User: A proline sits in a helical stretch of the Streptomyces quinol monooxygenase YgiN, where an 81-residue minibinder is modelled to dock.

Target sequence: MNTAATPYALLVRFTLRQGAETDFDALVSHTVSLIQEHEPKTLAYVVHHTDVPAERVFYELYHCRDAFDVHEQQPYIREFLAERGPLLACAPEVTELIPAAAAWQHDTPYCGVPVSDQRADGAVRP

Starting binder: VPPPPKIPPGLSPRERREFLAIRRELRRFGGPRYARHYRREAADEGRPPPSDAEVERALAAWLTEQAPYIVARINGETPPR

How does the binder meet that proline?

Model: Binder Y34 and W62, from its first and second helices, both rest against the proline, target P86. The first helix also lies across target R78, A82 and L87, while the binder's tail reaches strand residues V12 and V94. All structures and outcomes here are computed, so experiments might show something different.

User: The start is our first working design. Binder L26 packs against target A82. Is the L26K mutant predicted to be a stronger binder?

Model: No, it is predicted to be weaker, and it has no reliable pose. Alanine offers only a methyl group, which probably suits leucine better than a charged lysine.

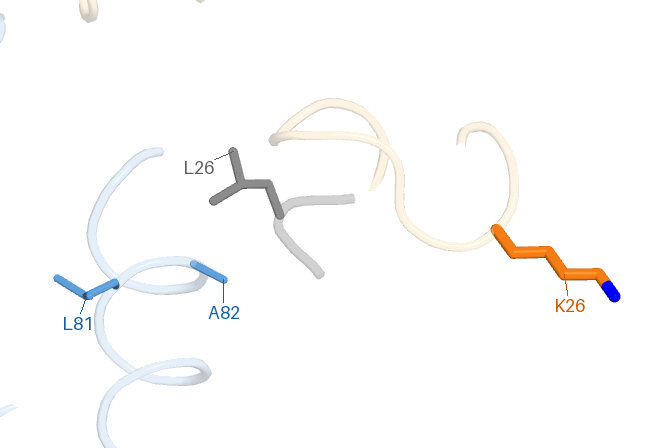
L26K laid onto the earlier pose near target L81 and A82, with the old side chain gray, the new one orange and target residues blue. Each close-up shows one of several predicted models, with close polar atoms joined by dashes; some don't hold up in repeat predictions, and the text doesn't count them.

User: Binder E25 lies against target R78 and forms a salt bridge with it, while binder E41 pairs with target R17. Is E25H with E41Q harmful or helpful?

Model: Harmful, the predictions suggest, and the placement becomes uncertain. Both substitutions remove a negative charge facing an arginine, a plausible cost that cannot be assigned to either alone.

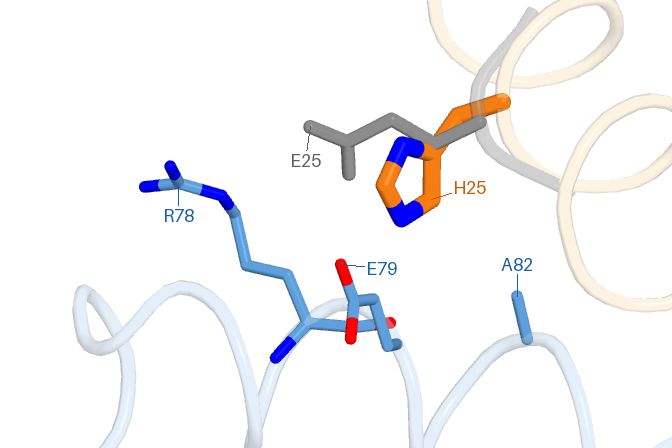
E25H beside target R78, E79 and A82.

User: Binder Y69, in the second helix, only grazes target L81 and R84. Can Y69W out-bind the working design?

Model: Yes, it is predicted to, and W69 is carried forward. It settles against target L81, and binder R73 gains a salt bridge to target E72. The larger ring probably reaches nonpolar surface that tyrosine hardly covers.

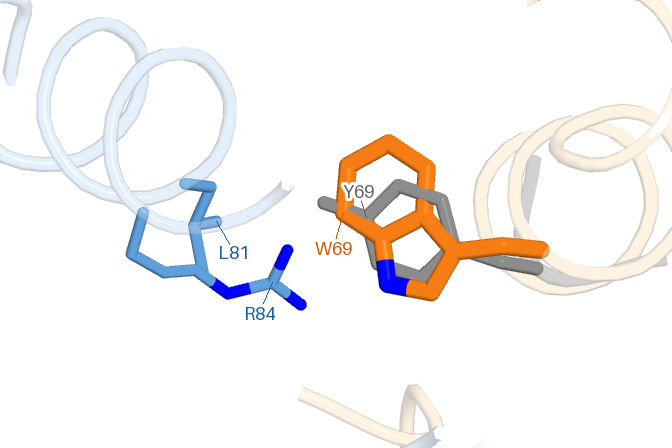
Y69W with target L81 and R84.

User: Binder Y34 rests on target P86. Up, down or flat: how does Y34M affect predicted binding?

Model: Down. Methionine still meets P86, and binder R40 gains a salt bridge to target D23. However, binder F29, R33 and T78 lose contacts with target E83, P86 and Y8, respectively. A flat aromatic ring may seat the proline better than a flexible chain does.

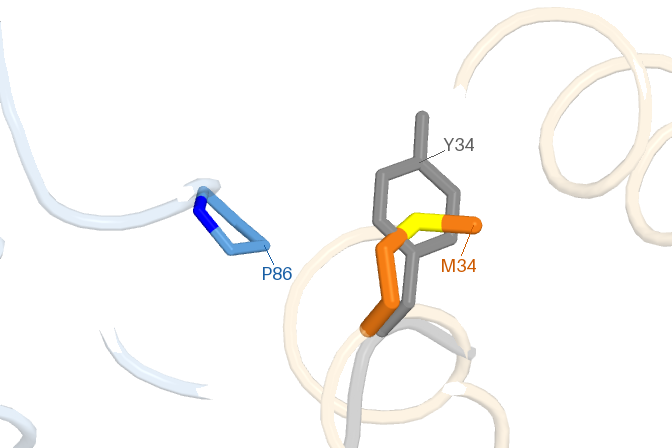
Y34M at target P86, with the old binder laid onto the new pose.

User: Binder F29, in the first helix, lies against target E79 and E83. Does F29Q enhance binding?

Model: No, predicted binding falls sharply, and no dependable pose emerges. Losing the ring's packing against the glutamates' carbon chains may matter in this particular design, though that need not make a ring essential in others.

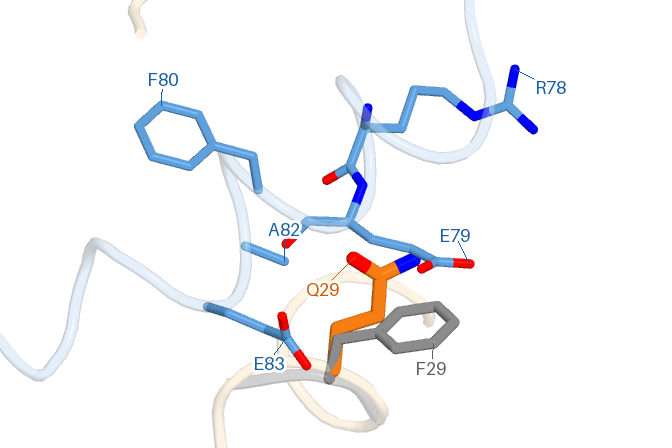
F29Q laid onto the earlier pose, near target R78, E79, A82 and E83.

User: Next, F29Y changes that same ring, together with R81I. Binder R81 ends the tail, touching target V12 and V94, pairing with E60 and E72, and making a backbone hydrogen bond to R84. Is this mutant a stronger binder?

Model: No, it is predicted to be far weaker, with its position unresolved. Isoleucine is too short and nonpolar to replace arginine between two glutamates. That is a likely cause, but R81I is not isolated here.

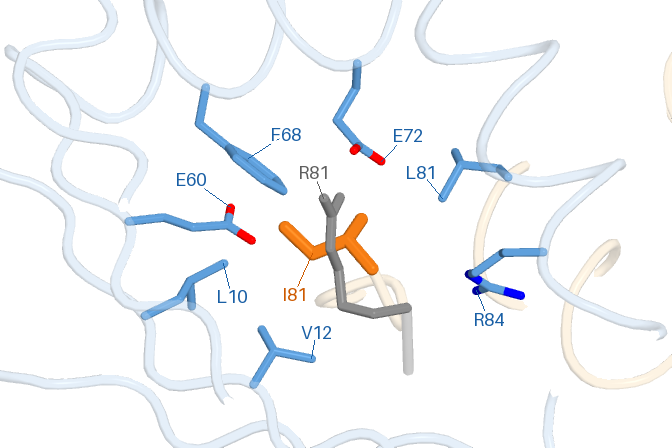
R81I among target V12, E60, E72 and R84.

User: Binder E25 still pairs with target R78. Is E25K harmful or helpful?

Model: Very harmful, according to the prediction, which finds no convincing way to dock it. Reversing the charge presumably turns attraction to R78 into repulsion.

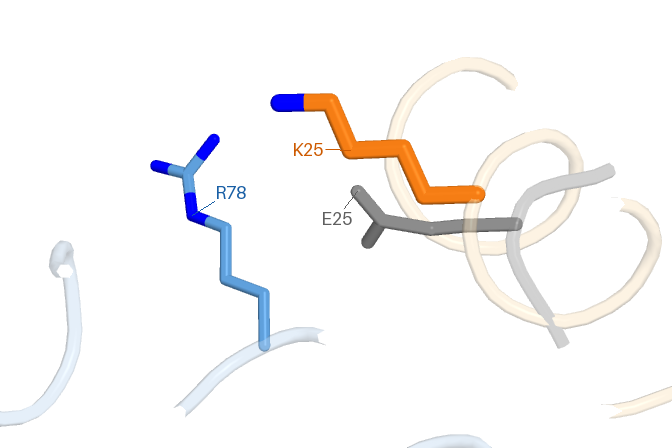
E25K facing target R78.

User: Binder Y34 touches target P86, and binder W62 covers target G85 and P86. Can Y34F with W62F out-bind the working design?

Model: Yes, in the model it can, and both substitutions are kept. The phenylalanines hold the same contacts, and binder T78 now rests against target E96. Compact, wholly nonpolar rings may fit this glycine and proline surface better, although neither substitution can be credited separately.

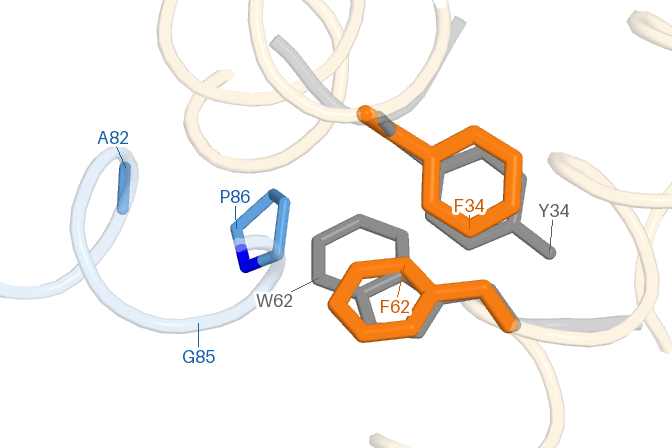
Y34F and W62F around target A82, G85 and P86.

User: Binder R33, in the first helix, leans on target E83 and L87. Does R33V enhance binding?

Model: Yes, predicted binding improves, so V33 joins the working design. It keeps both contacts and adds target P86, although binder P79 leaves target F68. A short, branched hydrocarbon seems to fill the space beside the proline and leucine better than a long, charged chain.

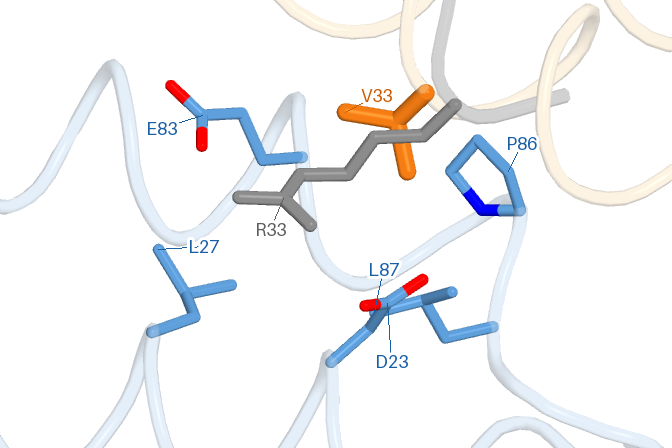
R33V with target E83, P86 and L87.

User: In the binder's tail, E77 has no lasting contact, and T78 hydrogen-bonds to target E96. Does E77L with T78N send predicted binding up, down or flat?

Model: Flat, so neither is kept. L77 also finds no steady partner, while N78 bonds to target Y8 instead. One hydrogen bond probably stands in for the other.

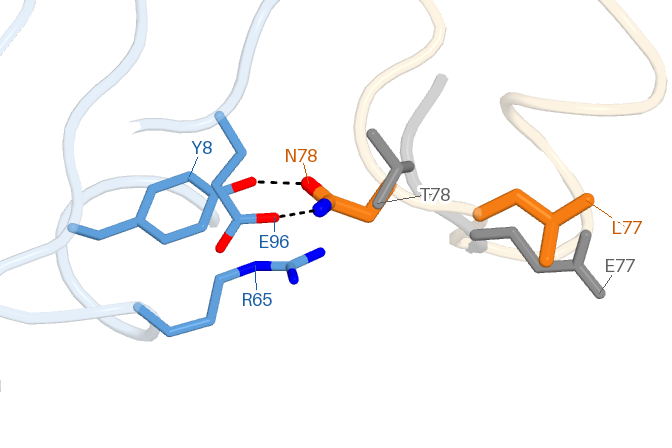
E77L and T78N near target Y8, R65 and E96.

User: Binder E41, late in the first helix, forms a salt bridge with target R17. Does E41D enhance binding?

Model: No, computed binding is essentially unaltered, and E41 stays. Aspartate preserves the bridge, suggesting that this pairing tolerates a shorter acid.

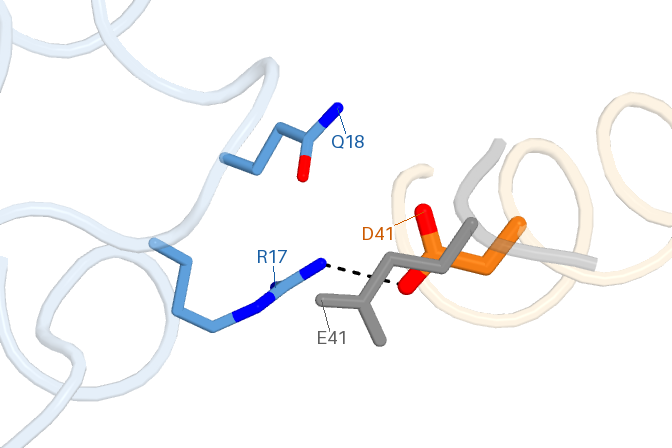
E41D beside target R17 and Q18.

User: Its neighbour, binder R40, now pairs with target D23. Is the R40K mutant a stronger binder?

Model: No, it is expected to bind about as well, and R40 remains. Lysine loses the bridge and merely brushes target G19, so that bridge seems to contribute little.

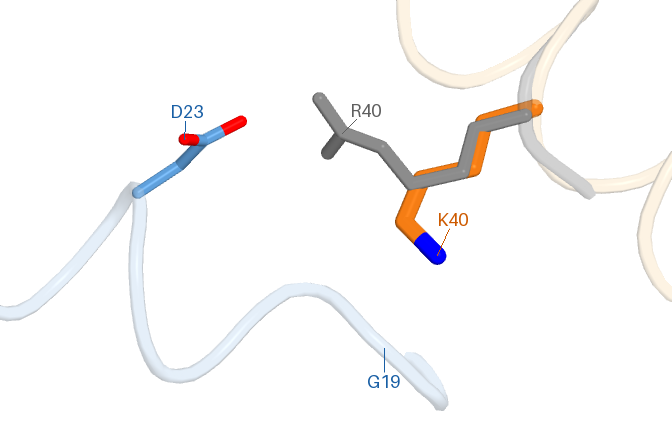
R40K near target G19 and D23.

User: Binder P79, in the tail, makes only glancing contact with target E72 and V94. Is P79I harmful or helpful?

Model: Neither, by the predictions, and it is not adopted. Isoleucine does pack against V94, but the gain may be offset by losing proline's restraint on the loop.

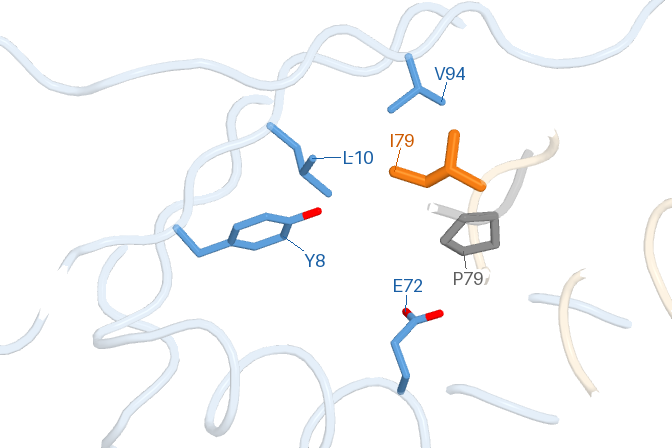
P79I with target Y8, L10, E72 and V94.

User: Binder V33 nestles against target E83, P86 and L87. Can V33A out-bind the working design?

Model: No, it is predicted to fall far short. Alanine loses L87 and scarcely reaches E83 or P86. Removing valine's two methyl groups probably leaves a gap in the nonpolar heart of the interface.

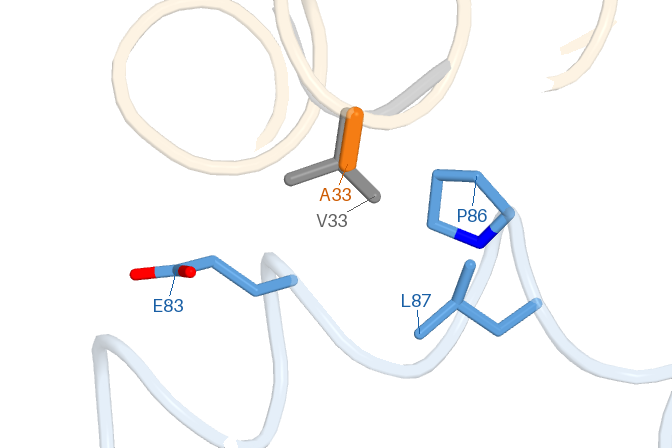
V33A facing target E83, P86 and L87.

User: Binder L26 sits on target A82, and binder F29 on target E79. Up, down or flat for L26K with F29R?

Model: Steeply down in predicted binding, with no trustworthy pose. L26K is already unfavorable alone in the starting design and probably contributes again. The share due to arginine is unclear.

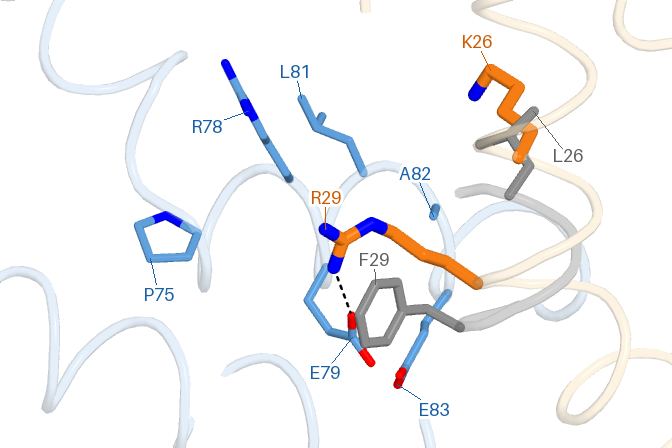
L26K and F29R near target R78, E79, A82 and E83.

User: Binder F29 still touches target E79, and binder T78 hydrogen-bonds to target E96. Does F29D with T78P enhance binding?

Model: No, modelled binding hardly changes, so the working design stands. D29 only skims target E79, A82 and E83, while P78 rests against target E96. The contacts do not explain why an acid is tolerated where glutamine fares so poorly. The intervening substitutions or T78P could be responsible.

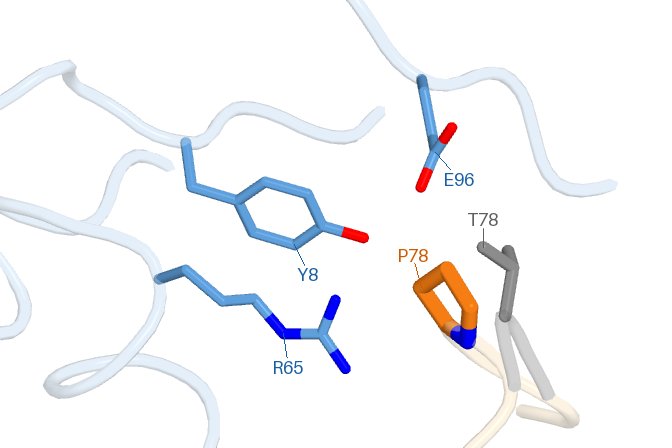
T78P beside target Y8, R65 and E96.

User: Binder R36, in the first helix, forms a salt bridge with target D23. Is the R36H mutant a stronger binder?

Model: No, its predicted binding is about the same, and R36 is retained. Histidine hardly reaches D23, while binder R40 gains contact with target G19 and a hydrogen bond to the backbone of target Q18. These may compensate for the lost bridge.

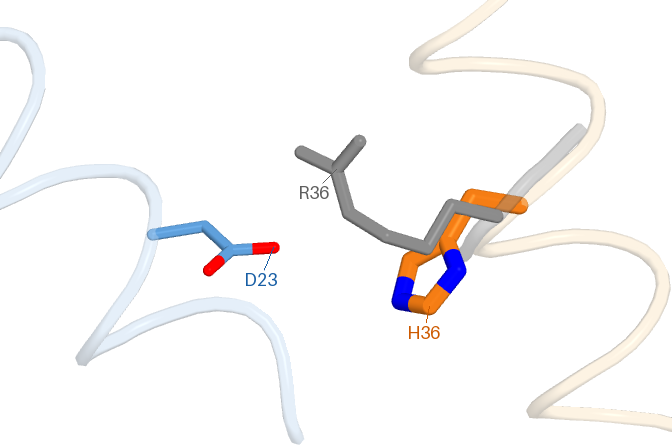
R36H facing target D23.

User: Binder L26 meets target A82, and binder F62 covers target G85 and P86. Is L26K with F62Y harmful or helpful?

Model: Severely harmful in the prediction, and the docking is unsettled. Lysine against A82 is again a suspect. An added hydroxyl near the proline might also cost something, but this pair cannot establish that.

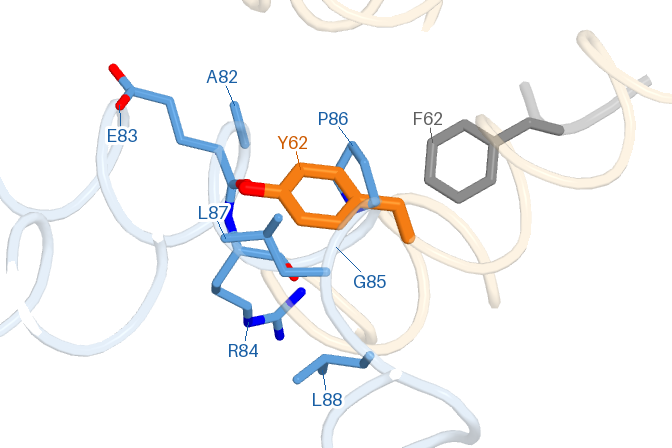
F62Y laid onto the earlier pose, near target G85, P86 and L87.

User: With binder F29 against target E79, can F29Y alone out-bind the working design?

Model: No, the prediction is a tie, and F29 stays. Tyrosine keeps the contact, apparently with room for its hydroxyl. This points toward R81I as the trouble in the earlier pair, although the surrounding binder differs.

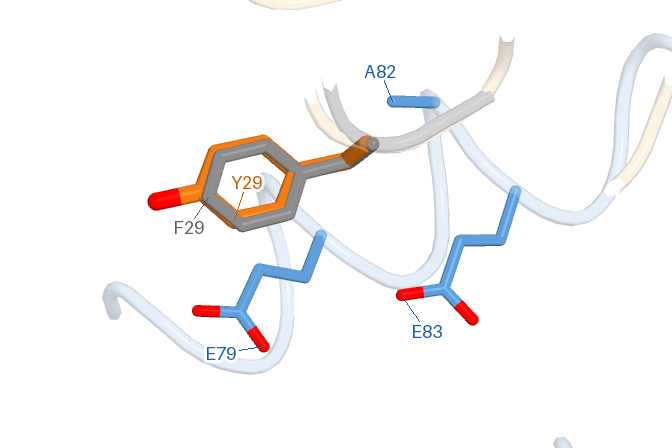
F29Y with target E79, A82 and E83.

User: Which design comes out best overall?

Model: The working design carrying R33V, Y34F, W62F and Y69W. It is predicted to bind far better than the start, and its interface is modelled with confidence.

Its sequence: VPPPPKIPPGLSPRERREFLAIRRELRRFGGPVFARHYRREAADEGRPPPSDAEVERALAAFLTEQAPWIVARINGETPPR

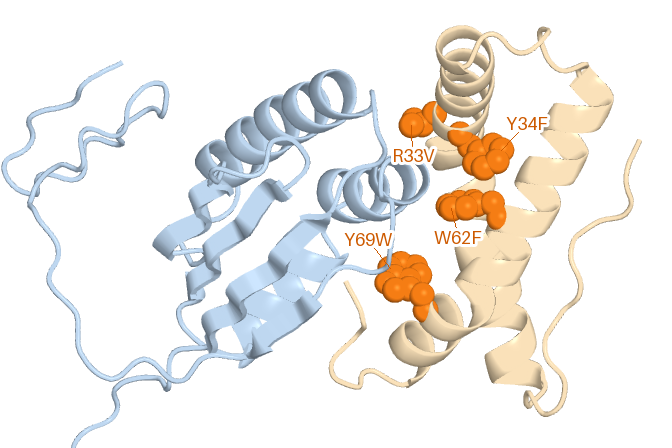
The whole final complex, with the target pale blue, the binder pale orange and the side chains changed from the start as orange spheres.

User: What does this target want from a binder?

Model: The predictions favor close nonpolar packing around target G85, P86 and L87. Valine at binder position 33 does better than arginine and much better than alanine. Phenylalanines at 34 and 62 do well together, whereas methionine at 34 falls behind tyrosine. Nearby, the favored arrangement puts binder W69 on target L81 and binder L26 on target A82.

Around that patch, the predictions favor an acid at binder position 25, facing target R78, and probably arginine at 81, between target E60 and E72. Either acid serves at binder position 41. The substitutions tried at binder positions 36, 40 and 77 through 79 appear to matter little. Binder position 29 seems to depend on its surroundings, with phenylalanine or tyrosine the best-supported choices.

The changes to avoid, on these predictions, are lysine at binder position 25 or 26, alanine at 33, methionine at 34 and, with less certainty in the final design, glutamine at 29 or isoleucine at 81.